The target is the Co2+/Mg2+ efflux protein ApaG from Flavobacteriales.

Target sequence: MVTRITSGIKISVETQYKGRFVSSDGPLWVFHYHVTITNQGDRAVKLLRRQWNIWDSGAAPTEVEGDGVIGLQPEMSPGESHSYQSGCHLRSGIGYMRGAYRMRDLVTGNFFEVAIPLFQLIAPQRMN

Starting binder sequence: ESKGDELFDAASFANKLIKQKKGLKTQKEALEKAKKIFEKLAKEDPDFKKKNLKIYKIFIENAEEEIKKQQ

The two are predicted to dock like this:
């Protein structure tokens, strides 16, 4: 598990390797990542957008961005948390992810970014 | 934390140049920069080294193999 705090917003990430699967374009290594977002600040915030950078030793780096997370733009009052799970497919079984959320302070109306900490995606067969 | 980001940036840049088949000298220079960054950080921080050594070795092995195929 990796954790990072930006502007009072805590991001924690845990990963799980799901398996290697064969596709028409060769093997895919499937990972799930579980994200917990905790508002440790004193003002309500809303998650608006996500942005991910994915490094895969078997592919060119990619970027993913979009509105919300899993179809939601959660609002979090002070002390509240939001958790979700999503997946990532790698071509090599070895990679990194990092990113950011674009947030809105619901009291001031200001936008700010919250960093998603860099985390590793390693298939168990590659650990040794 | 910023150490991991520094390595990630250097490795991503090298990997991008290699996958785009830019000039071999440019690819090798970017890869050497990533190596120097890892070596410096690993010397300064044993926990960083422990955490990143396996991924780093695999990255270097794959990168060098790809550059060799382009020669």
């Amino acid at each position: 598990m990796v954790t990072r705090i930006t502007s009072g917003i805590k991001i924690s990430v845990e990963t799980q390797y799901k398996g290697r699967f064969v596709s028409s374009d060769g093997p895919l290594w499937v990972f799930h990542y579980h994200v917990t977002i905790t508002n440790q600040g004193d003002r309500a915030v809303k998650l608006l957008r996500r942005q991910w950078n994915i490094w895969d030793s078997g592919a060119a780096p990619t970027e993913v961005e979009g509105d919300g997370v899993i179809g939601l733009q959660p609002e979090m009052s002070p002390g509240e948390s939001h958790s979700y799970q999503s997946g990532c497919h790698l071509r090599s079984g070895i990679g990194y992810m990092r990113g950011a959320y674009r947030m809105r302070d619901l009291v001031t109306g200001n936008f700010f970014e919250v960093a998603i900490p860099l985390f590793q995606l390693i298939a168990p067969q590659r650990m040794n | 934390e910023s150490k991991g980001d520094e390595l990630f940036d250097a490795a991503s840049f090298a990997n991008k140049l290699i996958k785009q088949k830019k000039g071999l000298k440019t690819q090798k220079e970017a890869l050497e920069k990533a190596k120097k960054i890892f070596e410096k950080l690993a010397k300064e921080d044993p926990d960083f080294k422990k955490k990143n050594l396996k991924i780093y070795k695999i990255f270097i092995e794959n990168a060098e193999e790809e550059i060799k195929k382009q020669q």

All structures and binding effects here are predictions drawn from modelled interfaces, not measurements.

## Mutant 1

When you put p.Glu1Gln, p.Asp5Glu and p.Ser12Val into the starting binder, our first reference, predicted affinity falls. In the reference, Asp5 on the first helix forms salt bridges with target Arg4 and Arg98, while binder Glu1 and Ser12 only graze the target. Glutamate keeps the charge but reaches farther, which may misalign the bridges. The mutant has no reliable pose, so the cause stays uncertain.

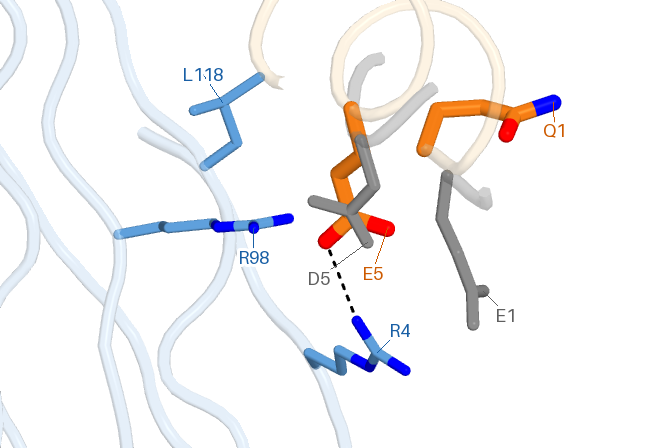
The p.Asp5Glu and p.Glu1Gln sites near target Arg4, Arg98 and Leu118, with old side chains gray, new ones orange and target residues blue. Here and below, any dashes link polar atoms that lie close in one sampled model; the text follows the consensus of the predictions, so the two can differ.

## Mutant 2

Modeling suggests that, upon p.Asp9Glu and p.Lys16Tyr, the binder loses affinity. Both sites lie on the first helix, where Asp9 pairs with target Arg98 and Lys16 rests against target Pro61. A longer acid or a bulky ring could disturb these contacts, but the model cannot place the mutant with confidence.

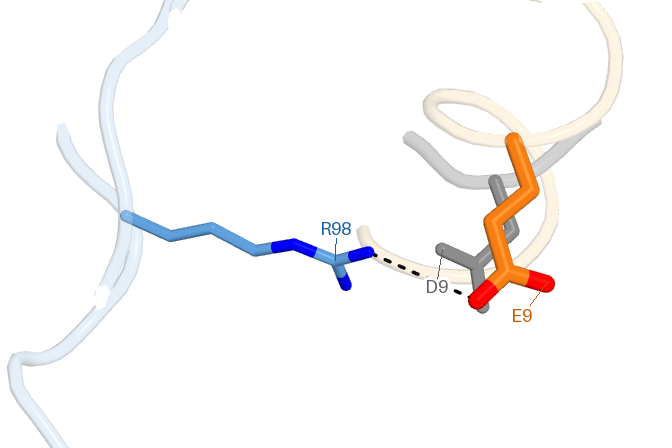
The p.Asp9Glu site beside target Arg98.

## Mutant 3

The edit p.Lys51Asn leaves the binder weaker in the prediction. Lys51, on the third helix, hydrogen-bonds to target Gln120 through its backbone, which asparagine could do equally well. The mutant has no dependable pose, and the contacts do not explain the loss.

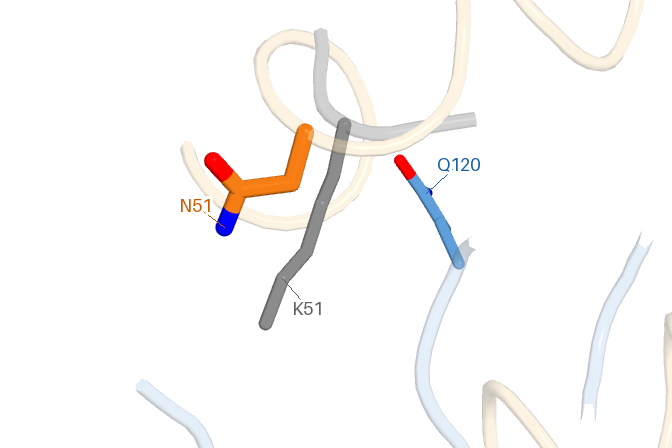
The p.Lys51Asn site beside target Gln120.

## Mutant 4

With p.Ser12Val, p.Asn15Thr and p.Asn52Ala in the binder, computed affinity falls, and no convincing pose emerges. In the reference, Ser12 and Asn15 brush the region from target Trp55 to Pro61, and binder Asn52 hydrogen-bonds to target Tyr96. Alanine cannot make that side-chain bond, and valine and threonine, branched close to the backbone, are relatively poor helix formers. Either effect could contribute.

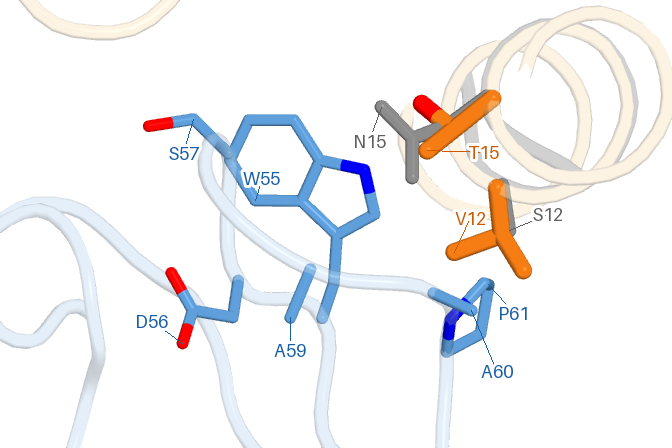
The p.Asn15Thr and p.Ser12Val sites, laid onto the reference pose, near target Trp55, Asp56, Ser57 and Ala59 to Pro61.

## Mutant 5

Modeling suggests that, upon p.Ser12Thr and p.Lys19Tyr, the binder gains a great deal of affinity. Threonine, a methyl group larger than serine, turns a glancing contact with target Pro61 into real packing. Tyr19 covers target Ala59 and Ala60, as lysine does, and extends to Gly58. A flat ring plausibly suits this loop, whose small side chains leave its backbone exposed.

Binder Ala11 and Asn15 also settle against target Trp55, with Ala11 adding a hydrogen bond from its backbone. The gain belongs to the pair of edits, and both carry forward in the new reference.

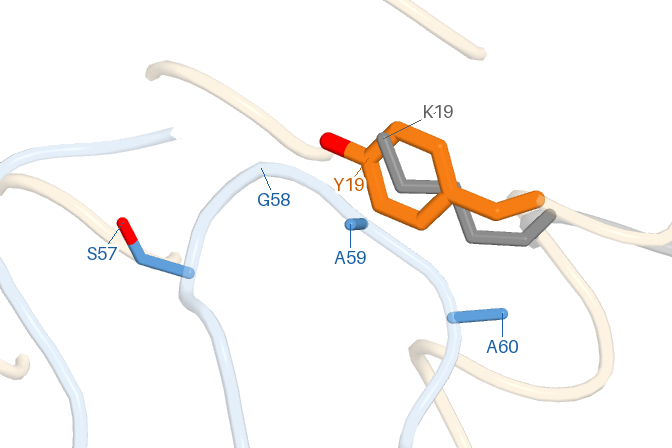
The p.Lys19Tyr site beside target Ser57, Gly58, Ala59 and Ala60.

## Mutant 6

Together, p.Phe8Ile, p.Ala11Pro and p.Tyr19Trp leave a far weaker predicted binder, with no trustworthy pose. In the reference, Phe8 nestles among target Asn53, Trp55, Tyr96, Arg98 and Leu118, a site that isoleucine may fill poorly. Proline at binder position 11 is likely to kink the helix where it meets target Trp55, and tryptophan at 19 may be too broad for the target loop.

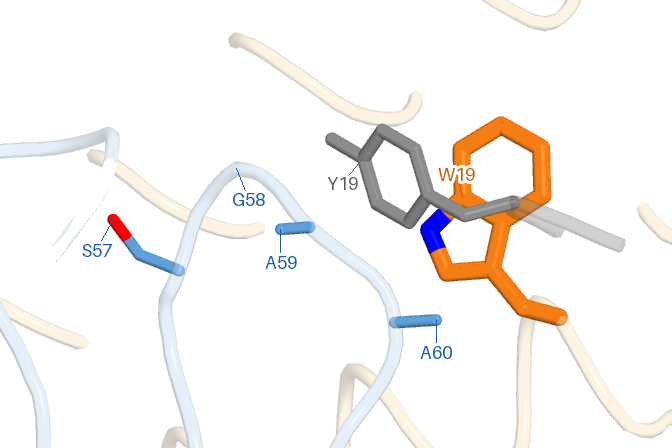
The p.Tyr19Trp site, laid onto the reference pose, beside target Ser57 to Ala60.

## Mutant 7

When you introduce p.Asn15Gln and p.Ile55Met, predicted affinity falls sharply. Gln15 keeps asparagine's bonds to the backbone of target Asp56 and Ala59 and adds one to Ser57. On the third helix, however, Met55 gives up isoleucine's packing on target Trp55 and Gln120, while picking up Gly95. Binder Ala11 also loses its hydrogen bond to target Trp55. The extra polar contact may not make up for a poorer fit around this ring.

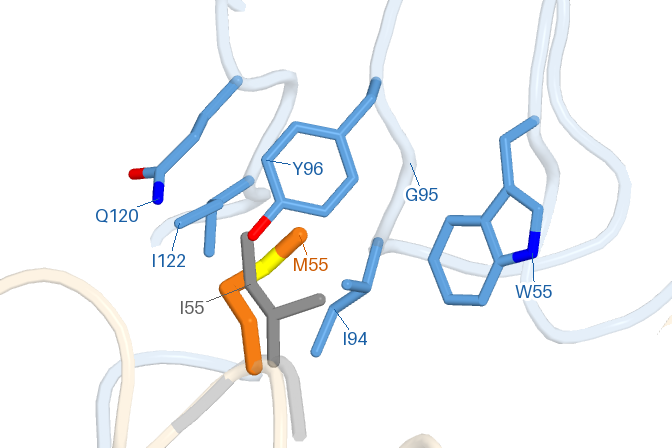
The p.Ile55Met site among target Trp55, Ile94, Gly95, Tyr96, Gln120 and Ile122.

## Mutant 8

Modeling suggests that, upon p.Lys16Phe, p.Tyr19Asn and p.Ile55Trp, the binder loses much of its affinity. Phe16 loses lysine's contact with target Pro61, and Asn19 trades the ring's packing for a bond to the backbone of target Ser57. The binder's new tryptophan keeps isoleucine's partners and bonds to the backbone of target Gly95.

Meanwhile, binder Thr12 gains contacts with target Trp55 and Tyr96, but binder Phe8 slips from target Asn53, Trp55 and Arg98 toward Gln120. The bulky tryptophan may be displacing it, although the other edits could share the blame.

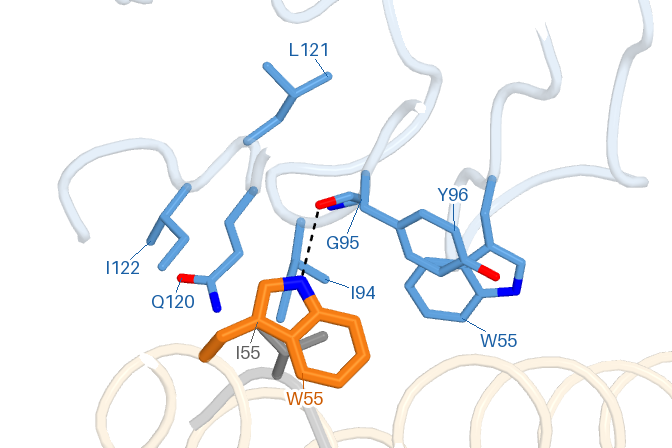
The p.Ile55Trp site among target Trp55, Ile94 to Tyr96 and Gln120 to Ile122.

## Mutant 9

The edits p.Lys51Asn, p.Ile58Thr and p.Glu65Lys leave a far stronger predicted binder. All lie on the third helix, and their own contacts hardly change: Asn51 keeps the backbone bond to target Gln120, Thr58 still meets target Ile94, and position 65 still has no lasting partner. Nearby, binder Lys54 gains packing on target Ile94 and Ile122, and binder Asn62 on target Ser57, though binder Asn15 loses its bond to target Ala59.

The helix may seat better, but no single edit can be credited. Since p.Lys51Asn alone is unfavorable in the starting binder, it either depends on context or is outweighed here. This mutant becomes the reference.

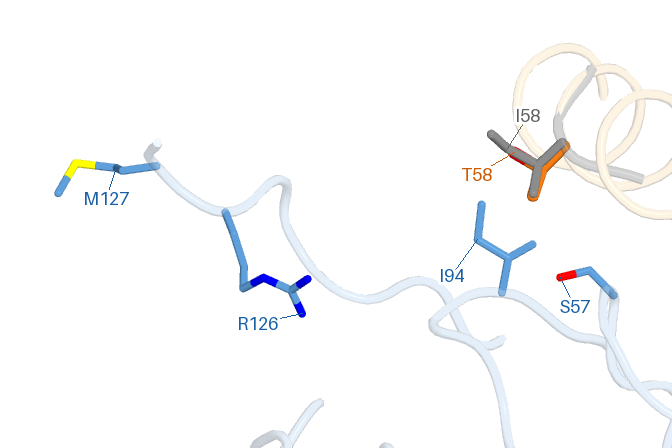
The p.Ile58Thr site near target Ser57, Ile94, Arg126 and Met127.

## Mutant 10

When you put p.Ala11Ile into the binder, predicted affinity rises. Isoleucine keeps alanine's backbone bond and packing with target Trp55 and also reaches target Tyr96, probably burying more nonpolar surface against these rings. Binder Asn15 and Tyr19 gain bonds to the backbone of target Ala59 and Ser57, respectively, while binder Asn52 loses one to target Gln120. The edit joins the reference.

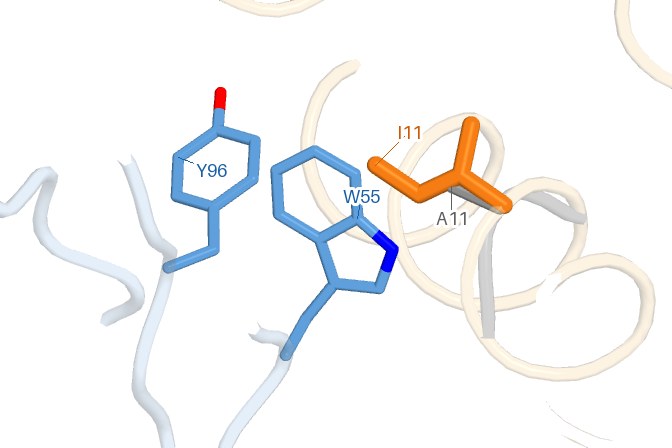
The p.Ala11Ile site beside target Trp55 and Tyr96.

## Mutant 11

Modeling suggests that, upon p.Phe8Leu, p.Asn51Glu and p.Phe59Leu, the binder loses affinity heavily, and its placement becomes uncertain. In the reference, both phenylalanines lean on target Trp55, each from a different helix. Leucine remains hydrophobic but lacks their broad aromatic face, which may loosen that grip. Glu51 adds a charge near target Gln120, with unknown effect.

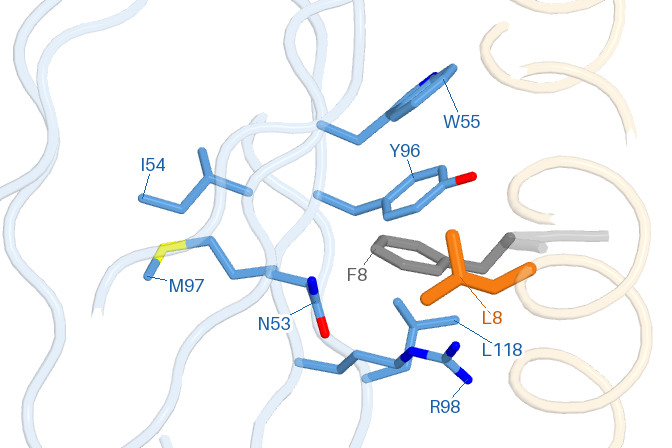
The p.Phe8Leu site among target Asn53 to Trp55, Tyr96 to Arg98 and Leu118.

## Mutant 12

Combining p.Gly4Pro, p.Asp5Glu and p.Tyr19Arg leaves a much weaker predicted binder that the model cannot position reliably. Gly4 only skims target Leu118, but proline may constrain the start of the helix, next to Asp5 and its bridges to target Arg4 and Arg98. Arg19 puts a flexible, charged chain where the tyrosine ring covers target Gly58 to Ala60. These effects cannot be separated.

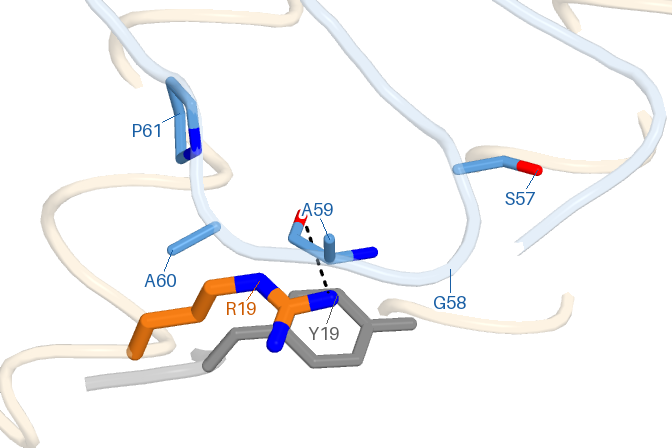
The p.Tyr19Arg site beside target Ser57 to Pro61.

## Mutant 13

When you make the edit p.Thr12Val, computed affinity falls. Valine keeps threonine's packing on target Pro61 and adds target Trp55, and binder Glu1 now lies against target Arg4, so the contacts do not account for the loss. The two side chains are similar in shape, suggesting that the hydroxyl is useful at this position.

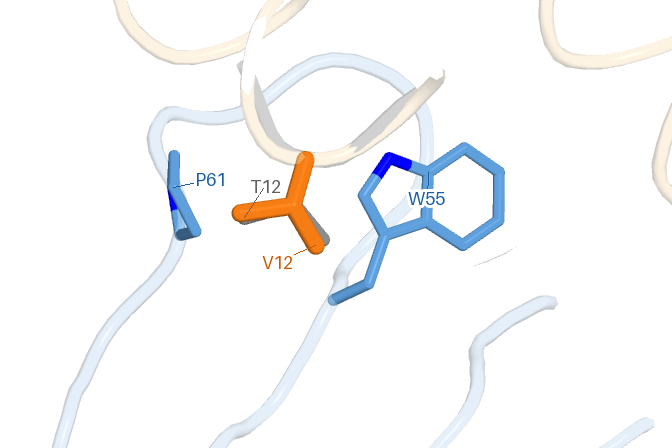
The p.Thr12Val site beside target Trp55 and Pro61.

## Mutant 14

Modeling suggests that, upon p.Gly4Glu, the binder retains about the same affinity. Glycine skims target Leu118, and glutamate only brushes Leu118 and Tyr96, while binder Asn52 regains its bond to target Gln120. This peripheral site appears to have room for a side chain but little use for this one. The reference keeps glycine.

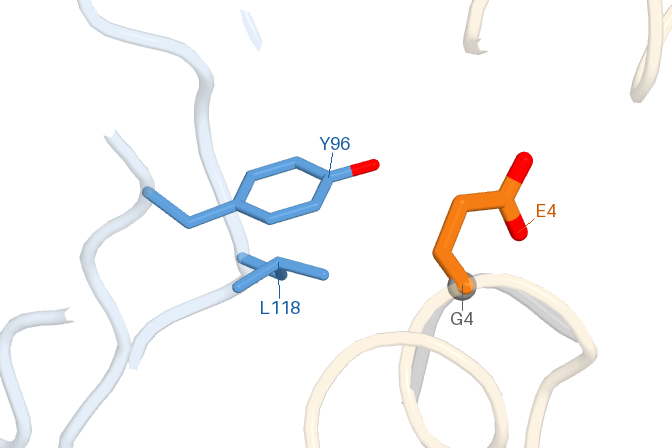
The p.Gly4Glu site near target Tyr96 and Leu118.

## Mutant 15

The edits p.Asp5Ser, p.Phe8Trp and p.Ile11Val leave the binder far weaker in the model. Uncharged Ser5 forfeits the salt bridges to target Arg4 and Arg98. Binder Trp8 still meets target Trp55, Tyr96 and Leu118 but loses Asn53 and Arg98, whereas Val11 keeps isoleucine's partners. Binder Asn15 and Asn52 also lose their bonds to target Ala59 and Tyr96. Lost charge pairing and an ill-fitting ring are both plausible causes.

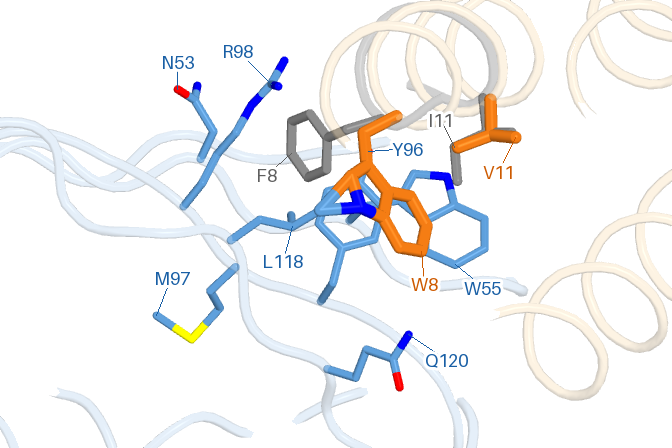
The p.Phe8Trp and p.Ile11Val sites among target Asn53, Trp55, Tyr96 to Arg98, Leu118 and Gln120.

## Mutant 16

When you put p.Asn15Thr into the binder, predicted affinity falls. Threonine hydrogen-bonds to target Trp55 and packs on it and Pro61, but abandons asparagine's bonds to the backbone of target Asp56 and Ala59. Binder Ile11 loses its bond to target Trp55, and binder Tyr19 lets go of target Ser57 and Gly58. Although the third helix gains contacts, the longer amide seems better at securing the first helix to the target loop.

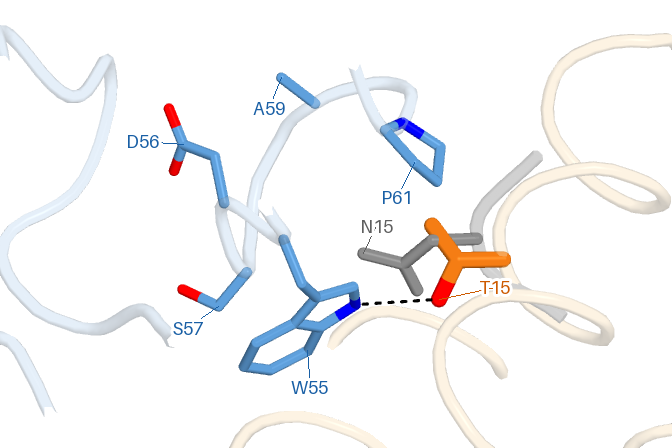
The p.Asn15Thr site near target Trp55, Asp56, Ser57, Ala59 and Pro61.

## Mutant 17

Modeling suggests that, upon p.Phe8Gln, p.Lys54Glu and p.Ile55Gln, the binder suffers a large loss of affinity. It also adopts a different pose. Gln8 leaves phenylalanine's site for target Val2 and Gln120. Glu54 makes no lasting contact, although it removes a positive charge close to target Arg126, where lysine packs and bonds to the backbone. Binder Gln55 retains target Gln120 but loses Trp55, Ile94 and Tyr96. Polar replacements probably remove the hydrophobic anchors that orient the binder.

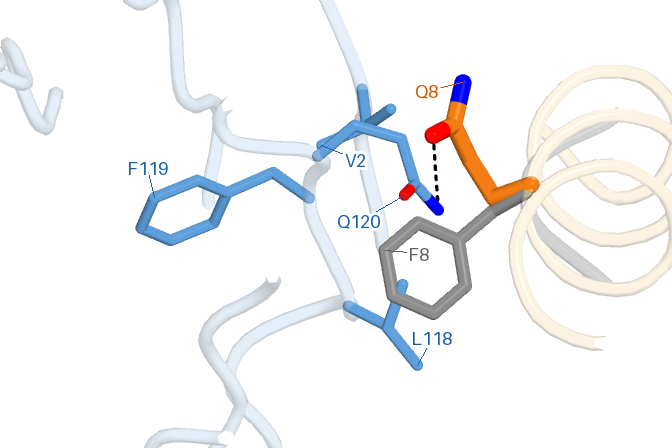
The p.Phe8Gln site, with the reference binder laid onto the new pose, near target Val2, Leu118, Phe119 and Gln120.

## What the target wants

The best design is mutant 10, which carries p.Ala11Ile, p.Ser12Thr, p.Lys19Tyr, p.Lys51Asn, p.Ile58Thr and p.Glu65Lys. It has a confidently modelled interface and is predicted to bind far better than the start.

Final binder sequence: ESKGDELFDAITFANKLIYQKKGLKTQKEALEKAKKIFEKLAKEDPDFKKNNLKIYKTFIENAEKEIKKQQ

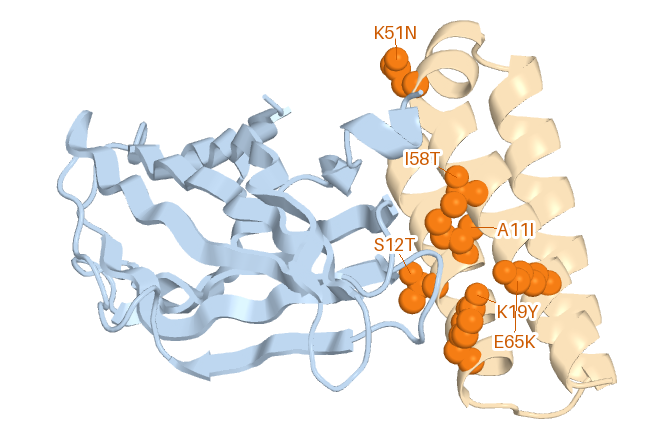
The final complex, with the target pale blue, the binder pale orange and side chains that differ from the start as orange spheres.

The predictions favor close hydrophobic packing around target Trp55 and Tyr96, supplied by binder Phe8, Ile11, Ile55 and Phe59. Isoleucine's advantage over alanine at 11 is seen in isolation. Every replacement at 8, 55 or 59 accompanies a large predicted loss, though always alongside other edits.

Along the target stretch from Asp56 to Pro61, the predictions favor binder threonine at 12, asparagine at 15 to bond to the exposed backbone, lysine at 16 and a tyrosine ring at 19. They also favor keeping the short acids Asp5 and Asp9 opposite the target's arginines. On the binder's third helix, the best design has Asn52 and Asn62 bonding to target Tyr96 and Ser57, with Lys54 against target Ile94 and Arg126. Binder Asn51, Thr58 and Lys65 are supported only as a group.

The predictions argue against valine at binder position 12 and threonine at 15 and, less directly, against prolines in the first helix, longer acids at the salt bridges, and resized or polar side chains at 8 and 55. Extra contacts alone do not ensure a predicted gain, especially when they come at the expense of the fit around target Trp55.